# Designing an antibody against a Bacillaceae thioredoxin family protein

The target is a thioredoxin family protein from Bacillaceae. Its binding site combines helical surfaces with neighbouring loops, and the binder is an antibody Fv, the paired variable domains of a heavy and a light chain. All structures and binding effects here are computed estimates that only experiments could confirm.

Target sequence: MIIKVLGDDMRQCHHLEENINAAVEQAGVAAVVERLNEEEDILKYEVKSTPAVVIDDQVVSSGKLLTVKELKDLF

Starting antibody: VH: EVQLVESGGGLVQPGGSLRLSCAASGYSIRITLTHWVRQAPGKGLEWVARVANGDDGESYNQKFKGRFTLSVDNSKNTAYLQMNSLRAEDTAVYYCARDSFDWWGQGTLVTVSS VL: DIQMTQSPSSLSASVGDRVTITCRSSQSIYDEDGYAYLHWYQQKPGKAPKLLIYTASKLDSGVPSRFSGSGSGTDFTLTISSLQPEDFATYFCSQDLTTPPTFGQGTKVEIK

Numbering runs sequentially along each chain. Heavy-chain residues face the target's Asp8 to Gln12, Glu39 to Leu43, and Thr50. Light-chain residues meet the target's Arg11, His14, His15, Glu18, Thr67 and Val68. Each candidate is compared with the baseline, the best design so far.

## Both sides of the site

What happens with heavy-chain R98K and light-chain Y35L? The modelled interaction gets weaker. Lys98 keeps the salt bridge to the target's Asp8 but loses arginine's packing there, while Leu35 still touches the target's His15. Either the lost packing or the missing aromatic ring could matter.

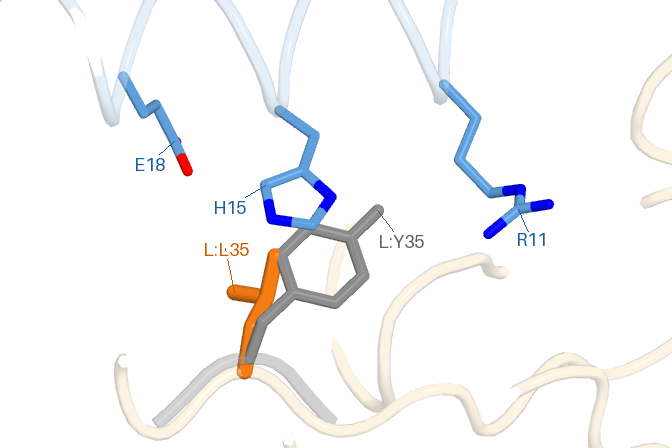
Light-chain Y35L near the target's Arg11, His15 and Glu18, with the old side chain gray, the new one orange and target residues blue. Only one of the repeated predictions is pictured each time, with dashes for its possible hydrogen bonds; the description keeps to bonds found in a majority of the models.

How about lengthening two acids, with heavy-chain D102E and light-chain D33E? Predicted binding weakens. Glu102 gains hydrogen bonds to the target's backbone at Met10 and Arg11, yet remains near the like-charged Asp9. Glu33 holds on to the target's Val68 but leaves Thr67, so extra reach may fit poorly here.

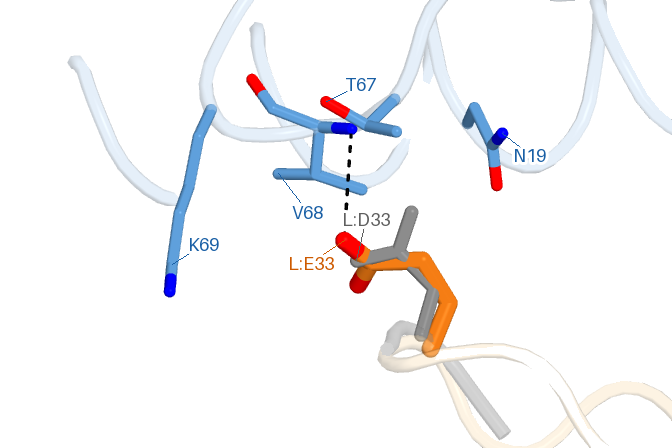
Light-chain D33E beside the target's Asn19, Thr67 and Val68.

Does heavy-chain I31L make a difference? The modelled interaction gets stronger, and this becomes the baseline. Leucine preserves the backbone hydrogen bonding to the target's Thr50 and the contact with Leu43, but gives up packing against Ile42 and Thr50. Elsewhere, light-chain Asp31 gains a hydrogen bond to the target's His15. These contacts do not clearly explain the gain.

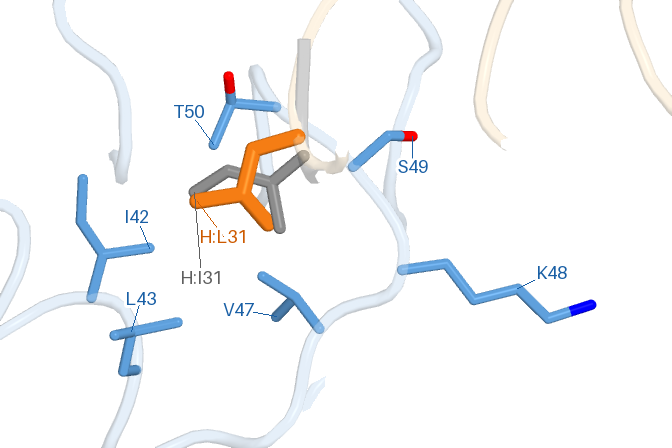
Heavy-chain I31L among the target's Ile42, Leu43 and Thr50.

## The first loop of each chain

What does a charge reversal, heavy-chain R30E, do? The modelled interaction stays about the same, so arginine remains. It only grazes the target's Leu43, Val47 and Lys48, and glutamate only grazes Lys48, probably too lightly for charge to count.

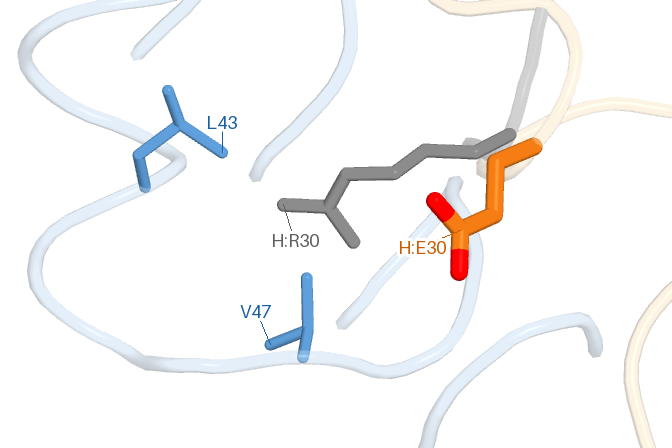
Heavy-chain R30E near the target's Leu43 and Val47.

And light-chain D33F? The modelled interaction becomes far weaker, with no reliable bound arrangement. In the baseline, Asp33 hydrogen-bonds to the target's Asn19 and the backbone of Val68. A bulky phenyl ring can make neither bond, which plausibly explains the loss.

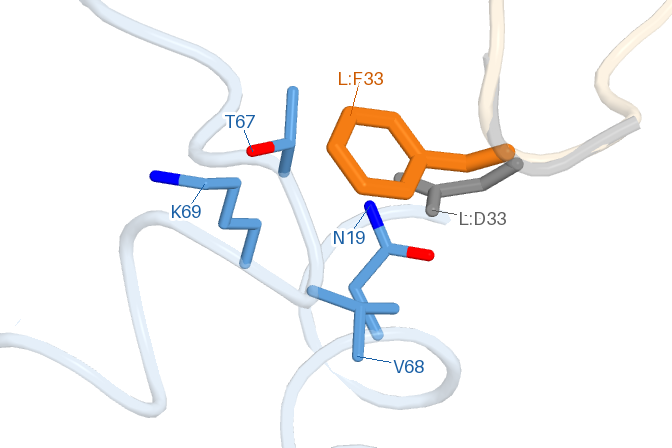
Light-chain D33F laid onto the baseline's pose, beside the target's Asn19, Thr67 and Val68.

What comes of heavy-chain S28K? Predicted binding is essentially unchanged, and serine stays. Lysine trades a hydrogen bond to the target's Glu39 for a salt bridge and packing. The cost of desolvating and ordering a flexible, charged side chain may cancel the benefit.

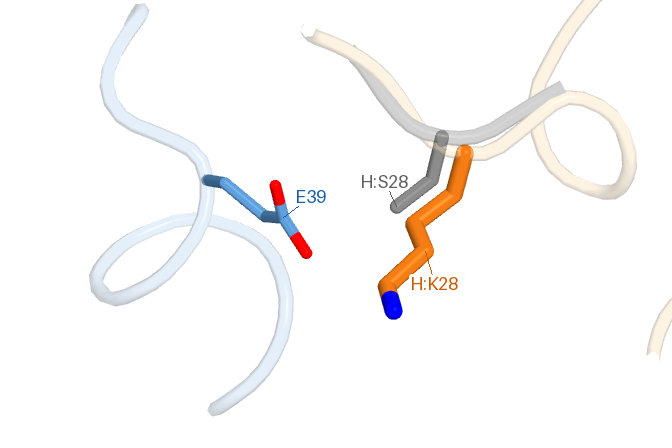
Heavy-chain S28K next to the target's Glu39.

## The helix and the aspartate loop

How do light-chain Y35D and D96E fare together? The modelled interaction gets much weaker. Glu96 retains the salt bridge to the target's Arg11. Asp35 hydrogen-bonds to the target's His15 but loses the packing and hydrogen bond that tyrosine now makes with Glu18. An acid near Glu18 is a plausible culprit, though neither change is tested alone.

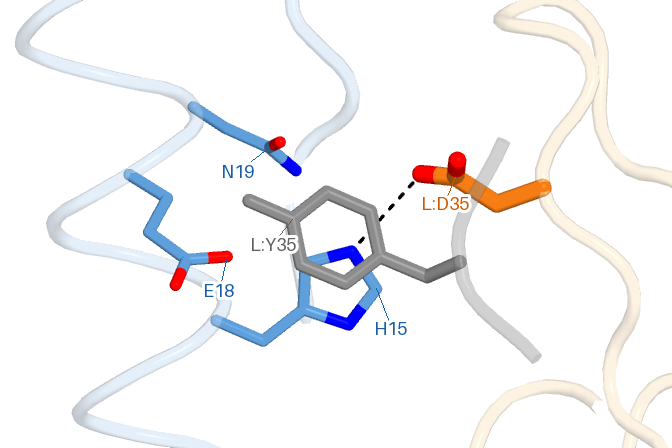
Light-chain Y35D facing the target's His15, Glu18 and Asn19.

What about light-chain D31H with Y54W? Predicted binding falls sharply. His31 has no lasting target contact, where aspartate bonded to His15. Trp54, in the framework, shifts from the target's Met10 and Arg11 to Arg11 and His14. Light-chain Asp33 also lets go of the target's Val68, suggesting a disturbed loop.

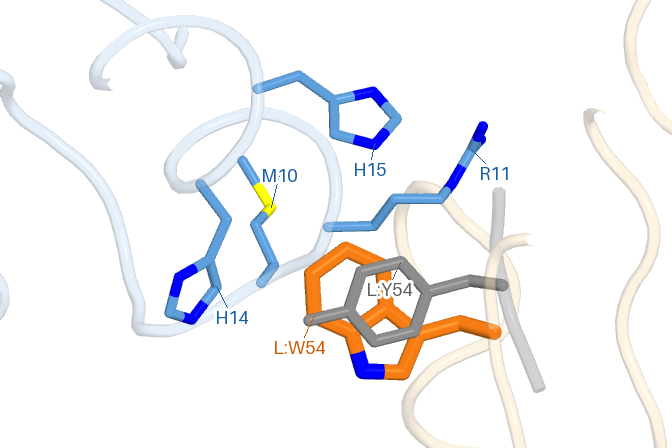
Light-chain Y54W among the target's Met10, Arg11, His14 and His15.

Where do heavy-chain R98Y and S100Q lead? To a weaker modelled interaction. Tyr98 touches the target's Met10 but replaces the Asp8 salt bridge with a hydrogen bond. Gln100 rests against the target's Gln12, abandoning serine's bonds to Asp9 and contact with Arg11. This acidic loop seems to suit the original positive charge and small hydroxyl.

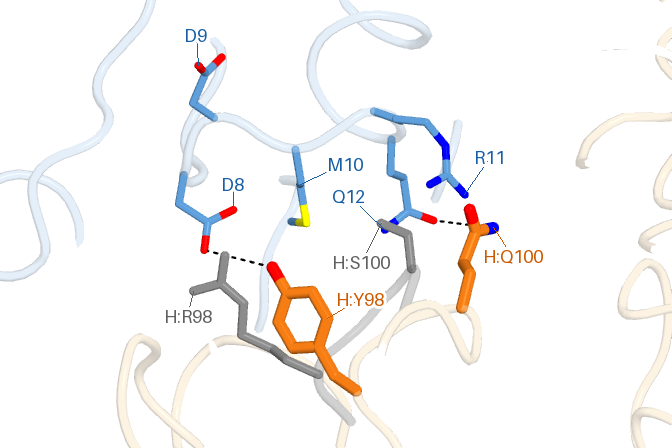
Heavy-chain R98Y and S100Q along the target's Asp8 to Gln12.

What follows from light-chain D31T and Y35F? The modelled interaction is far weaker. Thr31 merely brushes the target's His15, and Phe35 still lies against His15 and Glu18 but lacks the hydroxyl that bonded to Glu18. Light-chain contacts with the target's Thr67 and Val68 also slip. Packing alone appears insufficient here.

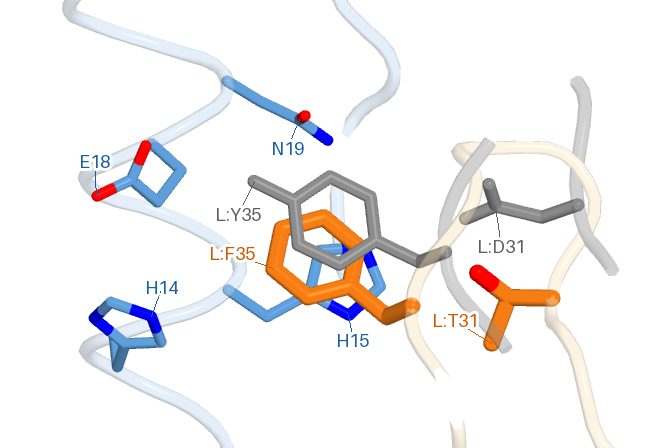
Light-chain D31T and Y35F beside the target's His15, Glu18 and Asn19.

Do heavy-chain T32Y and light-chain D60Q shift anything? The modelled interaction strengthens, and both join the baseline. Threonine hardly reached the target's Thr50, whereas Tyr32 lies against Asp8 and hydrogen-bonds to its backbone. Gln60, like the aspartate before it, only skims the target's Met10. Tyrosine's reach is the more visible explanation, but the pair shares the credit.

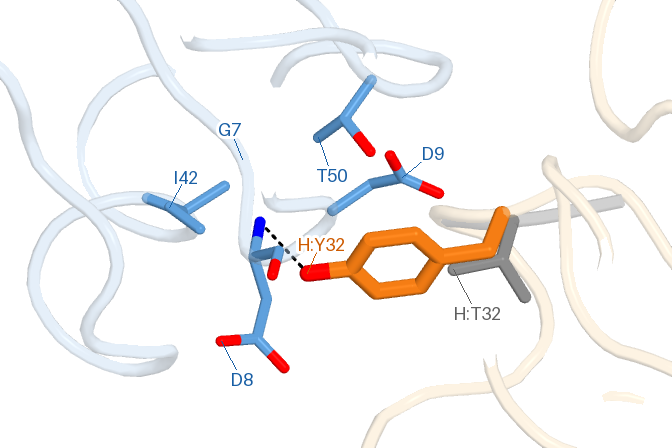
Heavy-chain T32Y near the target's Asp8, Asp9 and Thr50.

What is the effect of light-chain D31E with H39W? Predicted binding drops steeply, and the model finds no dependable placement. Asp31 had hydrogen-bonded to the target's His15, and His39 to Arg11. A longer acid could misalign its bond, or tryptophan could crowd Arg11.

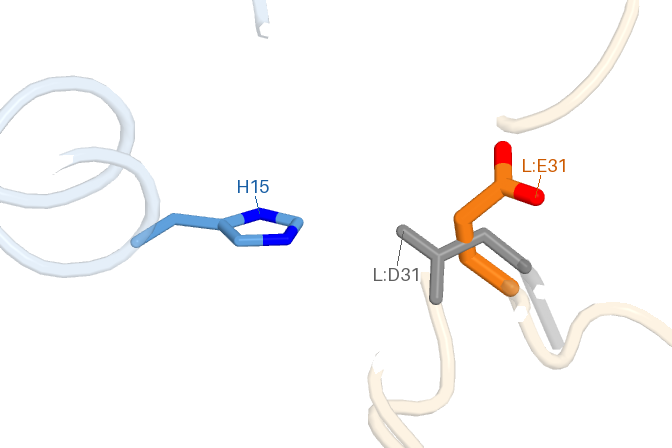
Light-chain D31E laid onto the baseline's pose, next to the target's His15.

## Around the target's Glu39

Does heavy-chain S28T matter? The modelled interaction holds level, so the baseline stands. Threonine keeps a hydroxyl and reproduces serine's side-chain and backbone hydrogen bonds to the target's Glu39.

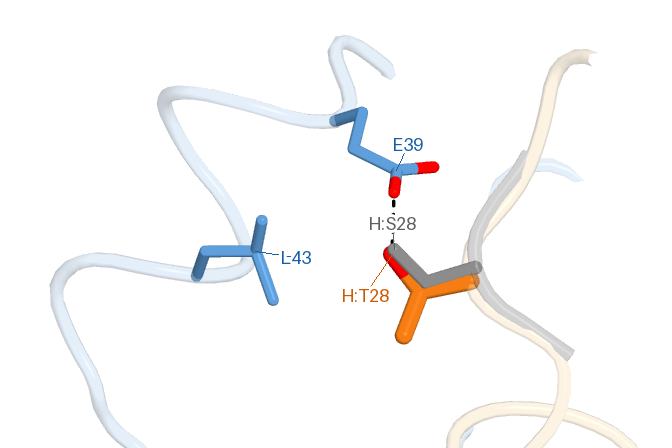
Heavy-chain S28T near the target's Glu39 and Leu43.

What about heavy-chain Y32R plus D99Q? Predicted binding is about the same, and neither is kept. Arg32 swaps tyrosine's contacts for salt bridges to the target's Asp8 and Glu39. Gln99 removes a like charge near the target's Asp9 and bonds to Gln12 and the Thr50 backbone. Losses may offset this: heavy-chain Ser28 drops its side-chain bond to Glu39, and Arg30 its bond to the target's Val47 backbone.

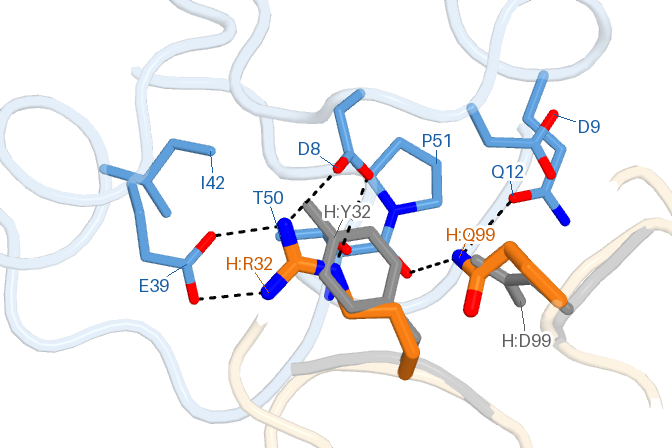
Heavy-chain Y32R and D99Q among the target's Asp8, Asp9, Gln12, Glu39 and Thr50.

How do heavy-chain S28D and D102E combine? The modelled interaction gets weaker. Asp28 keeps only its backbone bond to the target's Glu39 and puts one acid beside another. Glu102 still sits near the target's Asp9. This change also featured in an earlier weaker pair, so either could be responsible.

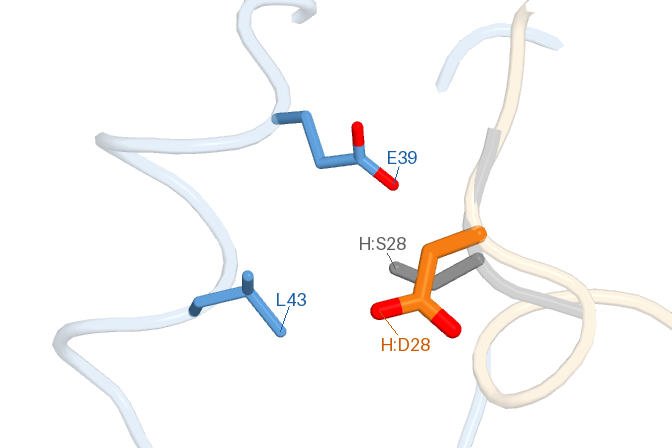
Heavy-chain S28D beside the target's Glu39 and Leu43.

## The second loops and the helix face

What does light-chain K58Y bring by itself? The modelled interaction shows no real change, so the baseline keeps lysine. Tyrosine exchanges the salt bridge to the target's Glu18 for a hydrogen bond and leans against His14, apparently an even trade.

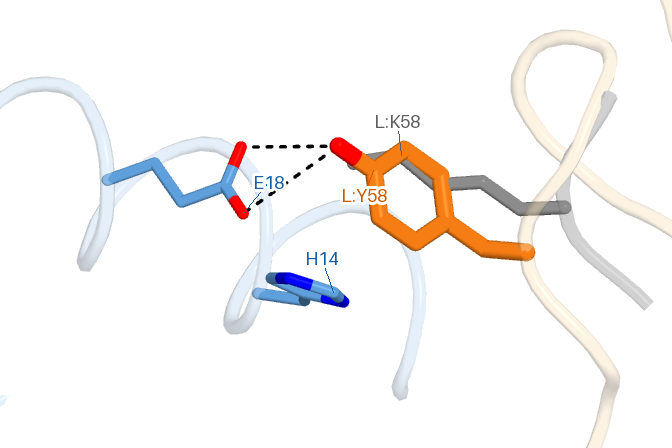
Light-chain K58Y next to the target's His14 and Glu18.

And heavy-chain G54Y? Predicted binding stays much as it was, and glycine is retained. Glycine has no steady target contact, while tyrosine reaches the target's Ser49, a touch that seems too peripheral to help.

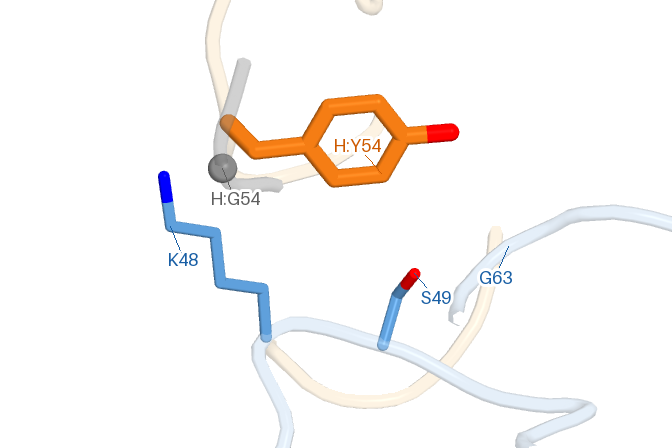
Heavy-chain G54Y near the target's Lys48, Ser49 and Gly63.

What happens when light-chain Y35H accompanies K58Y? The modelled interaction gets stronger, and both are carried forward. His35 keeps tyrosine's packing against the target's His15 and Glu18 and its bond to Glu18, then adds a hydrogen bond to Asn19. Tyr58 again meets the target's His14 and Glu18, and light-chain Asp33 settles against Asn19 and Thr67. Since K58Y alone was neutral, the compact, polar histidine ring probably makes the difference, though it may need Tyr58.

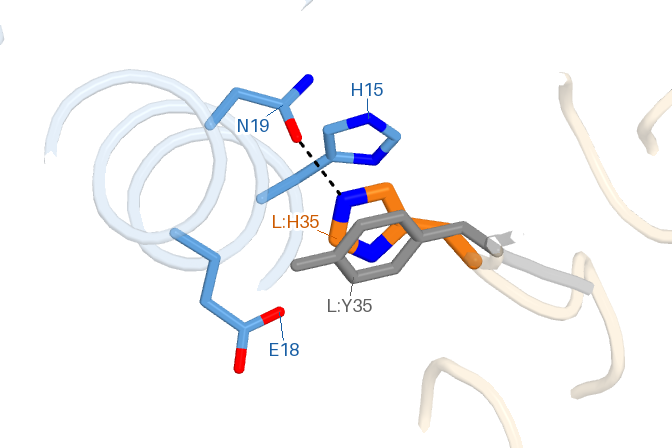
Light-chain Y35H facing the target's His15, Glu18 and Asn19.

## The complete interface

That last candidate is the best overall, carrying heavy-chain I31L and T32Y with light-chain Y35H, K58Y and D60Q. Its modelled interaction is far stronger than the starting design's, and its interface is predicted with confidence.

Final antibody: VH: EVQLVESGGGLVQPGGSLRLSCAASGYSIRLYLTHWVRQAPGKGLEWVARVANGDDGESYNQKFKGRFTLSVDNSKNTAYLQMNSLRAEDTAVYYCARDSFDWWGQGTLVTVSS VL: DIQMTQSPSSLSASVGDRVTITCRSSQSIYDEDGHAYLHWYQQKPGKAPKLLIYTASYLQSGVPSRFSGSGSGTDFTLTISSLQPEDFATYFCSQDLTTPPTFGQGTKVEIK

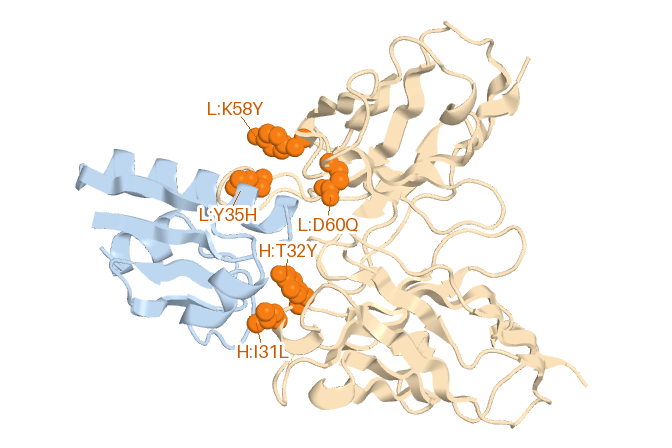
The final complex, with the target pale blue, the binder pale orange and side chains that differ from the start as orange spheres.

## What this target wants

Along the target's His15, Glu18 and Asn19, the predictions favor a hydrogen-bonding ring at light-chain position 35, with histidine doing best when paired with Tyr58. They also favor short acids at light-chain positions 31 and 33, serving the target's His15, Asn19 and Val68 backbone. Light-chain His39, Tyr54 and Asp96 surround the target's Arg11 and look worth preserving, although each was changed only as part of a pair.

At the target's Asp8 and Asp9, the predictions favor a positive heavy-chain Arg98, a small polar Ser100 and a long side chain such as tyrosine at position 32. Leucine is preferred over isoleucine at heavy-chain position 31, whose backbone bonds to the target's Thr50. Heavy-chain positions 28, 30 and 54 appear more tolerant.

The predictions argue against bulk at light-chain position 33 and, less conclusively, against lengthening interface aspartates, removing the polar ring at light-chain position 35, or placing new acids beside the target's Glu18 and Glu39. An extra salt bridge does not by itself guarantee stronger predicted binding.